User: The target is elongation factor 1-beta from Artemia salina: ANIDLKAEKGQEQLNELLANKSYLQGYEPSQEDVAAFNQLNKAPSDKFPYLLRWYKHISSFSDAEKKGFPGIPTSASKEEDDDVDLFGSDEEDEEAEKIKAERMKAYSDKKSKKPAIVAKSSVILDIKPWDDETDMAEMEKLVRSVQMDGLVWGAAKLIPLAYGIKKLSIMCVVEDDKVSIDELQEKISEFEDFVQSVDIAAFNKV

The starting minibinder, of 76 residues, is: DDELEEILSDLGFPYQVLESEDMKMFMASFGGYYFFVNLDNGNLLVEVVEPYDDDWPEAQRDFEAFLRERLEELEQ

Computed backbone of the complex, before any changes:
């Protein structure tokens, strides 16, 4: 895309794109991610939480790993064949399956040692504006600015309703003992200029 | 959507589905983290819920690798 990531508007645009994606293309990092990362050249402001999370993730890869991402770098004129990564042969499948099983067991053992057993619930909230002139990006920013101990915000989508009006559908995870959903709804409703209503669209105990 | 649920079930990682009329999202437990997971038109979203330390990117990469390999197996 032709997004100018040196400008704040460009960073805002990319942040919105990354709200529901881990990478700019597909399910793995690509040269498109590397190009955007290099254009930014530094960590973005925390007012762009998805861009910041994406930046930290891409930053965790070494330069050698980044060179191996699929795709054609937009900032480089060199063409490199990426077909070398196609040659995990069938003859190595048994070794690969053994390695995968060992890694799965190691993660299962690691998981069993962590004290992460806290009663939690996942929730989808539908947040509706007053009209089609409401700045839905600002609404999402305000909603995400609500912080409560035990509350973690997740992915969100803008869902068309009617007459040009959209709602914000946003997921969060809450610790049952720390977060009252009724209180969360009240806090979001305090943004009276933006928020007409906050409804629980889905709720599931973990 | 159904393909993703089959993969998570086959891998044996704890997960749940949260679904409204307009939105479906998976949350899976892997490597000591929770990940939001979604597959939409060939785009796989894997995003850590709470990056409480610096180890989450490696866990995410491994989790994504397991998911991708199972997606390829199901396509056979």
């Amino acid at each position: 895309a032709n997004i100018d990531l040196k400008a704040e508007k460009g960073q805002e645009q990319l942040n919105e794109l990354l709200a529901n994606k881990s990478y700019l293309q597909g399910y793995e990092p690509s040269q498109e991610d590397v190009a955007a990362f290099n254009q930014l050249n530094k960590a973005p402001s925390d007012k762009f939480p998805y861009l910041l999370r994406w930046y930290k993730h891409i930053s965790s890869f070494s330069d050698a790993e980044k060179k191996g991402f699929p795709g054609i770098p937009t900032s480089a004129s060199k063409e490199e064949d990426d077909d070398v990564d196609l040659f995990g042969s069938d003859e190595e499948d048994e070794e690969a399956e053994k390695i995968k099983a060992e890694r799965m067991k190691a993660y299962s053992d690691k998981k069993s040692k962590k004290p992460a057993i806290v009663a939690k619930s996942s929730v989808i909230l539908d947040i509706k504006p007053w009209d089609d002139e409401t700045d839905m990006a600002e609404m999402e920013k305000l909603v995400r600015s609500v912080q409560m101990d035990g509350l973690v915000w997740g992915a969100a989508k803008l869902i068309p309703l009617a007459y040009g009006i959209k709602k914000l559908s946003i997921m969060c995870v809450v610790e049952d003992d720390k977060v009252s959903i009724d209180e969360l709804q009240e806090k979001i409703s305090e943004f009276e200029d933006f928020v007409q209503s906050v409804d629980i669209a889905a709720f599931n105990k973990v | 959507d159904d393909e993703l649920e089959e993969i998570l079930s086959d891998l044996g990682f704890p997960y749940q589905v949260l679904e409204s009329e307009d939105m479906k999202m998976f949350m899976a437990s892997f490597g000591g983290y929770y990940f939001f997971v979604n597959l939409d038109n060939g785009n796989l979203l894997v995003e850590v819920v709470e990056p409480y330390d610096d180890d989450w990117p490696e866990a995410q990469r491994d989790f994504e690798a397991f998911l991708r390999e199972r997606l390829e197996e199901l396509e056979q």

Where does it sit?

Advisor: All structures and binding outcomes here are computed, and none comes from an assay. Binder L18, M23, M25 and F36 cover a largely hydrophobic target sheet around I124, M171 and V173. The binder's fourth strand runs past target S22, and its second helix meets target Y27, H57, K100 and Y107.

User: Does L18→V with E47→Q reduce binding to the target?

Advisor: No, predicted binding increases, and this candidate becomes the working design. In the first strand, valine keeps target S122, I124 and M171 but no longer reaches V123 or A202 to N204. In the fourth, glutamine trades a salt bridge with target R53 for a hydrogen bond to the W153 backbone. Either substitution could be responsible.

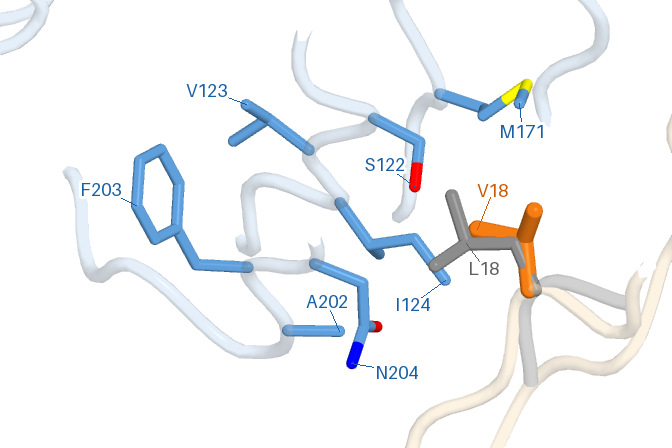
L18→V near target S122, I124 and M171, with the old side chain gray, the new one orange and target residues blue. Dashes in these pictures mark polar contacts in a single prediction; the description keeps to bonds found in a majority of the models.

User: Is the M23→N, N38→M variant worth pursuing for binding?

Advisor: Not for binding; the prediction is unchanged. Loop residue 23 exchanges packing against target I124 for hydrogen bonds to K157 and S169, while M38 in the third strand adds target N20 and K157. Gains and losses may cancel.

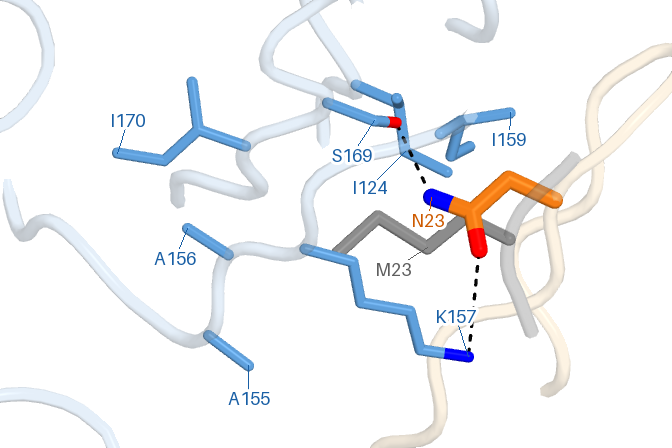
M23→N among target I124, K157 and S169.

User: What's the binding outcome of V18→L with F36→K?

Advisor: A large predicted reduction, with no reliable placement of the binder. F36, in the third strand, lies against target G154, M171 and V173. Since the starting design accommodates L18, the likelier cause is a charge buried in that nonpolar patch.

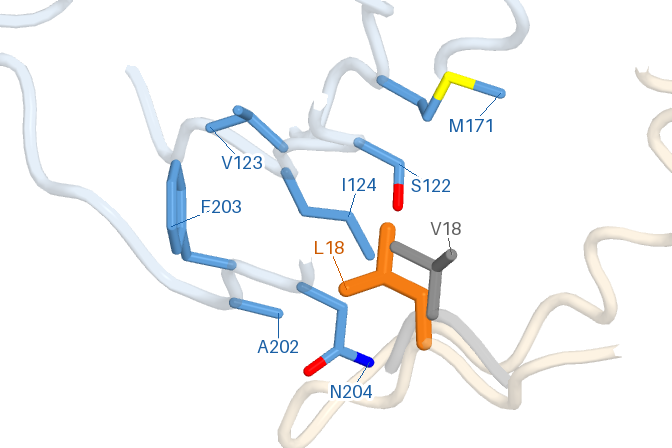
V18→L with target S122, I124 and M171.

User: Does D40→E with Q47→E improve complementarity at the interface?

Advisor: No, modelled binding worsens. Residue 40, previously without a steady partner, forms a salt bridge with target K157, but residue 47 loses its hydrogen bond to target W153. Glutamate lacks glutamine's amide donor, which may explain the cost.

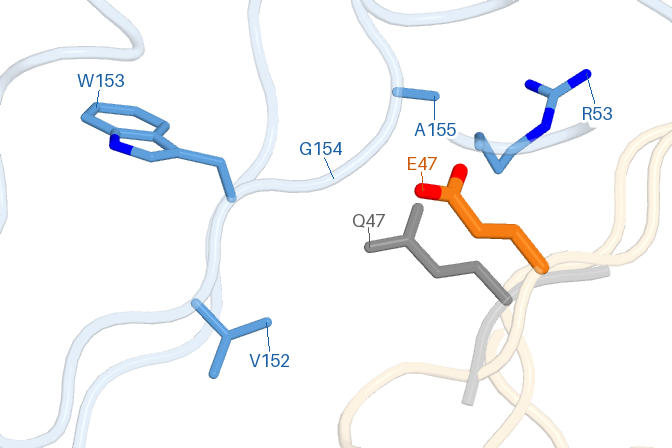
Q47→E beside target R53 and W153.

User: Does V46→K with Y52→Q reduce binding?

Advisor: Yes, it is predicted to. K46 keeps the backbone hydrogen bond to target S22 and adds another, while loop residue 52 gives up packing against target P115. Losing either the aromatic ring or valine's preference for strands could outweigh the new bond.

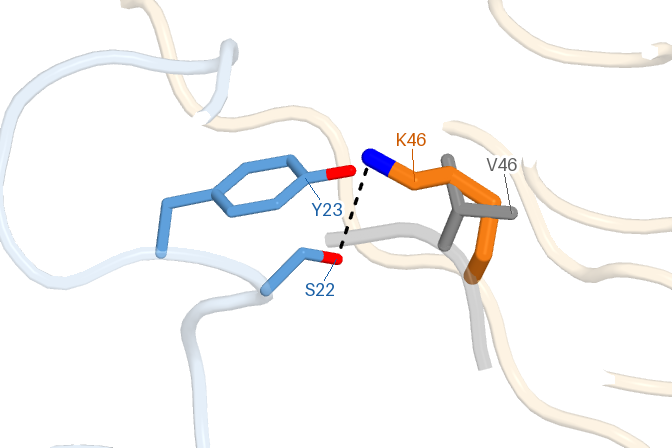
V46→K beside target S22 and Y23.

User: Is M25→G with Y34→E worth pursuing?

Advisor: Not for binding, which is expected to stay level. Glycine removes most of the second strand's packing against target A155 and M171, while E34 reaches target I117 where tyrosine has no lasting contact. The contacts don't clearly explain this tolerance.

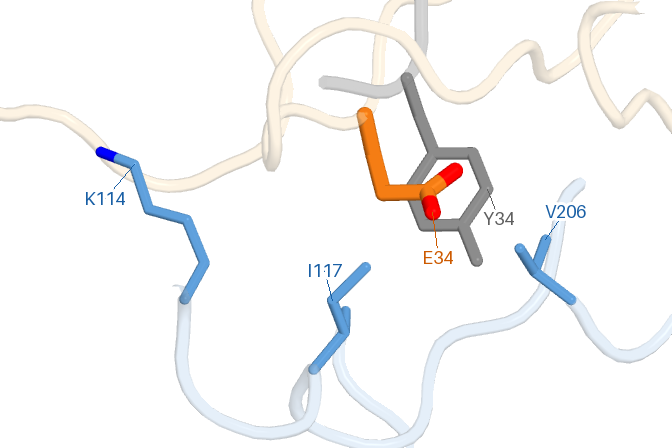
Y34→E near target K114, I117 and V206.

User: What's the outcome of R61→I with L71→Y?

Advisor: A reduction in predicted binding. Both positions in the second helix disengage, and the binder shifts. Isoleucine cannot replace arginine's salt bridge to target E65 or its hydrogen bond to the S60 backbone, and tyrosine loses leucine's contact with target Y27.

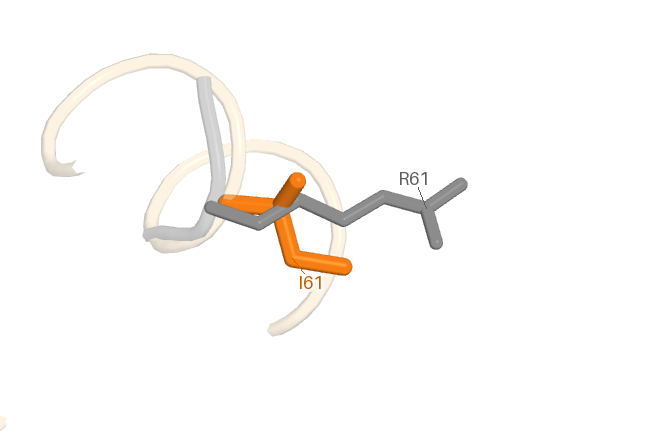
R61→I, with the old binder laid onto the new pose and no target residue close enough to draw.

User: Does N43→Q with V49→I improve complementarity?

Advisor: No, computed binding is unchanged. Q43 loses asparagine's hydrogen bond to the target G26 backbone and only grazes that loop. I49 rests on target V173 just as the similarly branched valine does.

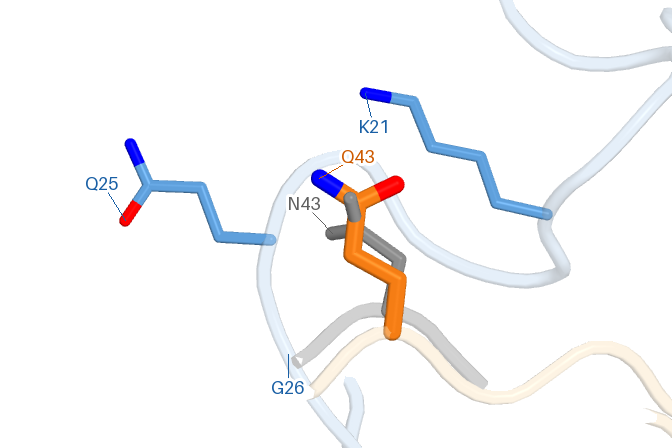
N43→Q near target K21, Q25 and G26.

User: Do N38→W and N43→W reduce binding?

Advisor: No, predicted binding holds. W38 extends from target A155 to A156 and K157, while W43 replaces the hydrogen bond to target G26 with packing along Q25 and G26. Both sites appear to admit bulk without rewarding it.

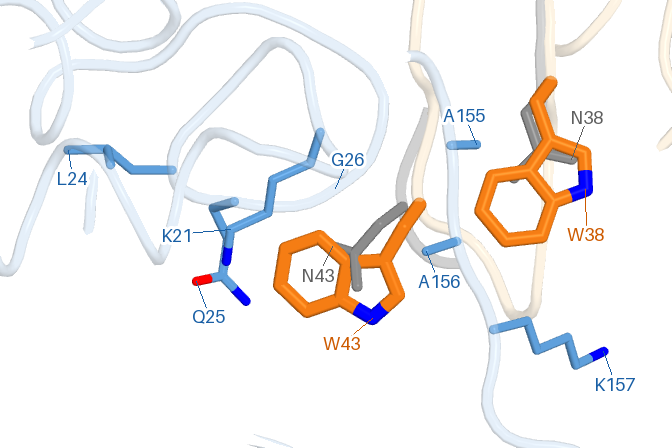
N43→W and N38→W with target K21, Q25, G26 and A155 to K157.

User: Is the F36→M variant worth pursuing?

Advisor: Yes, it is predicted to bind better, and M36 joins V18 and Q47 in the working design. Methionine keeps target G154, M171 and V173 and adds V152. A flexible hydrophobic chain probably follows this sheet more closely than a rigid ring.

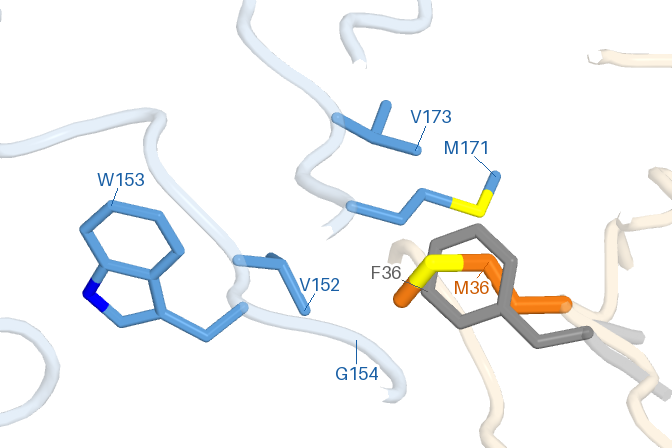
F36→M against target V152, G154, M171 and V173.

User: What's the binding outcome of E50→Y with P57→W?

Advisor: No meaningful shift in the prediction. Loop residue 50 loses its salt bridge to target K120 but gains packing and hydrogen bonds at G150, V173 and E175. W57 leans on target K56 and H57, which proline only brushes. More contact need not bring a benefit.

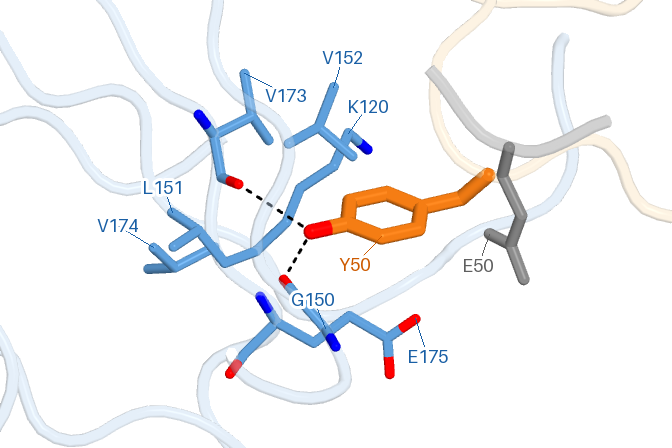
E50→Y among target K120, G150, V173 and E175.

User: Does V18→L alone improve complementarity?

Advisor: No, modelled binding is about the same, so valine stays. Leucine adds target V123 and A202 to N204, but the smaller side chain apparently covers enough of the sheet.

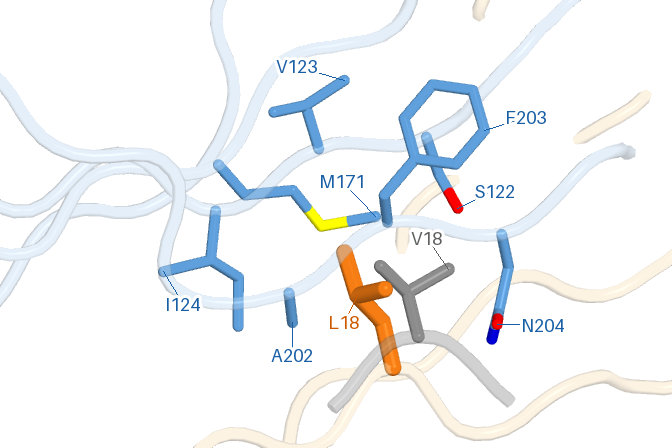
V18→L beside target V123, I124 and A202 to N204.

User: Does E69→Q reduce binding?

Advisor: Yes, predicted binding drops. This helix glutamate forms a salt bridge with target K100, which glutamine scarcely contacts. The two side chains are similar in size, so the charge probably matters.

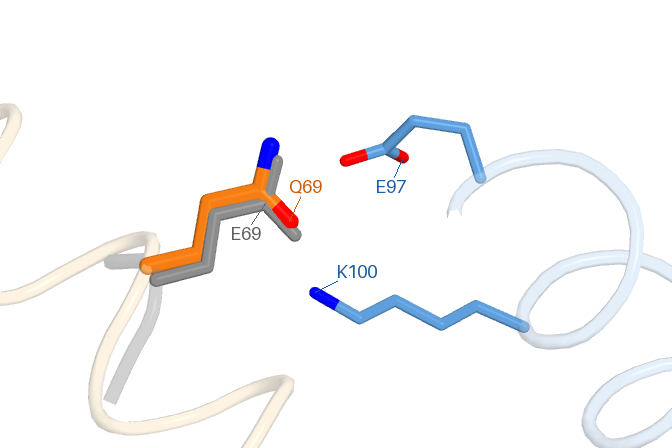
E69→Q near target E97 and K100.

User: Is the L71→E variant worth pursuing?

Advisor: No, it is expected to bind worse. Glutamate keeps leucine's contact with target Y27 and adds a hydrogen bond, but brings negative charge near target D83. That repulsion may contribute, as may the loss of binder E69's salt bridge to target K100.

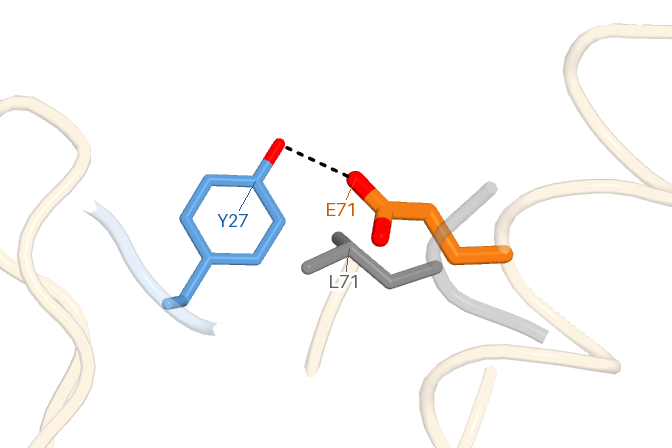
L71→E beside target Y27.

User: What's the outcome of F13→L with D62→L?

Advisor: A reduction in computed binding. Loop residue 13 loses target M104. In the helix, L62 still touches target R103 and Y107 but cannot form aspartate's salt bridge with R103. Either loss could loosen the hold on this target helix.

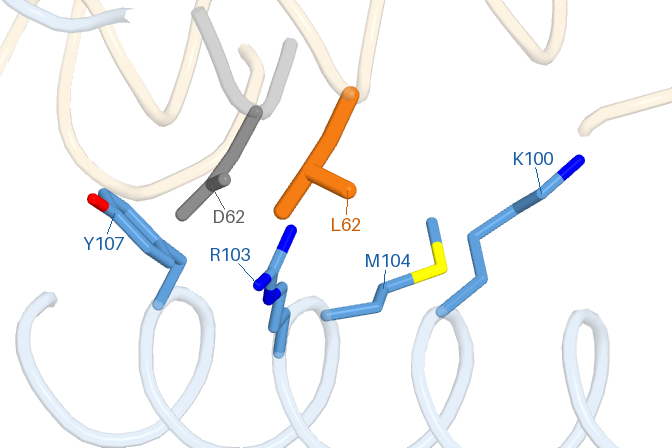
D62→L near target R103, M104 and Y107.

User: Does V46→T improve complementarity?

Advisor: No, predicted binding worsens. The backbone hydrogen bond to target S22 survives, so this residue's contacts don't explain the result. Threonine has nearly valine's shape, which suggests that polarity is unwelcome here, consistent with the K46 candidate.

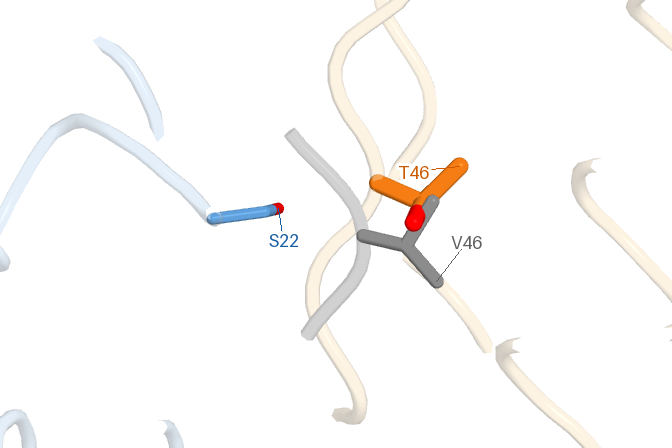
V46→T beside target S22.

User: Does V18→L with E75→N reduce binding?

Advisor: No, predicted binding increases slightly, and both substitutions enter the working design. Leucine gains target V123 and A202 to N204 while leaving M171. Residue 75, at the helix end, only skims target Y27 in either form. Since leucine alone is neutral, removing the charge may help, by itself or in combination.

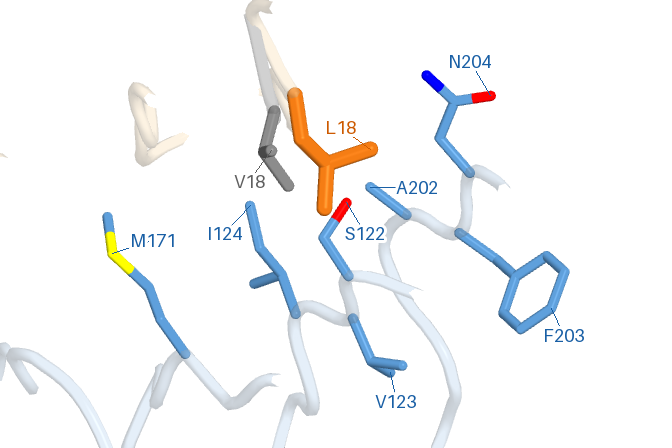
V18→L with target S122 to I124 and A202 to N204.

User: Which candidate ranks best overall?

Advisor: That one, with the sequence: DDELEEILSDLGFPYQVLESEDMKMFMASFGGYYFMVNLDNGNLLVQVVEPYDDDWPEAQRDFEAFLRERLEELNQ

It differs from the start by F36→M, E47→Q and E75→N. It is predicted to bind far better, with moderate confidence in the modelled interface.

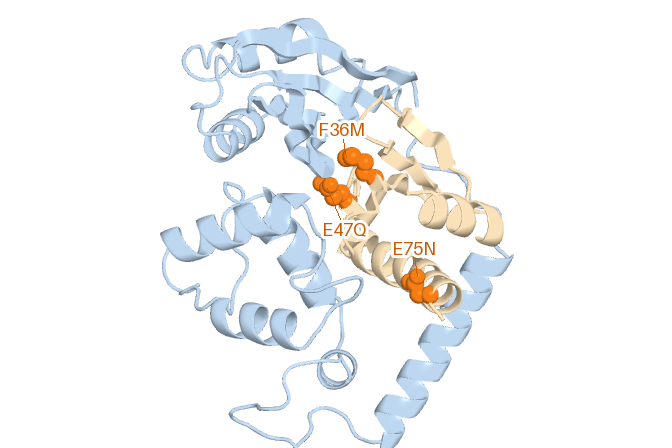
The final complex, with the target pale blue, the binder pale orange, and binder M36, Q47 and N75 as orange spheres.

User: What does this target want from a binder?

Advisor: The predictions favor hydrophobic cover for the target sheet, with methionine at binder position 36 and leucine or valine at 18. In the fourth strand they favor valine at 46 and probably glutamine at 47, facing the target W153 backbone, although 47 only changes alongside other substitutions.

Along the second helix they favor E69 opposite target K100, though that bridge is absent from the final model, and leucine at 71 against target Y27. Paired substitutions also support keeping binder R61, D62 and F13.

They argue against a charge at 36, a polar side chain at 46 and an acid at 71. Extra aromatic bulk at 38, 43, 50 and 57 brings no predicted gain.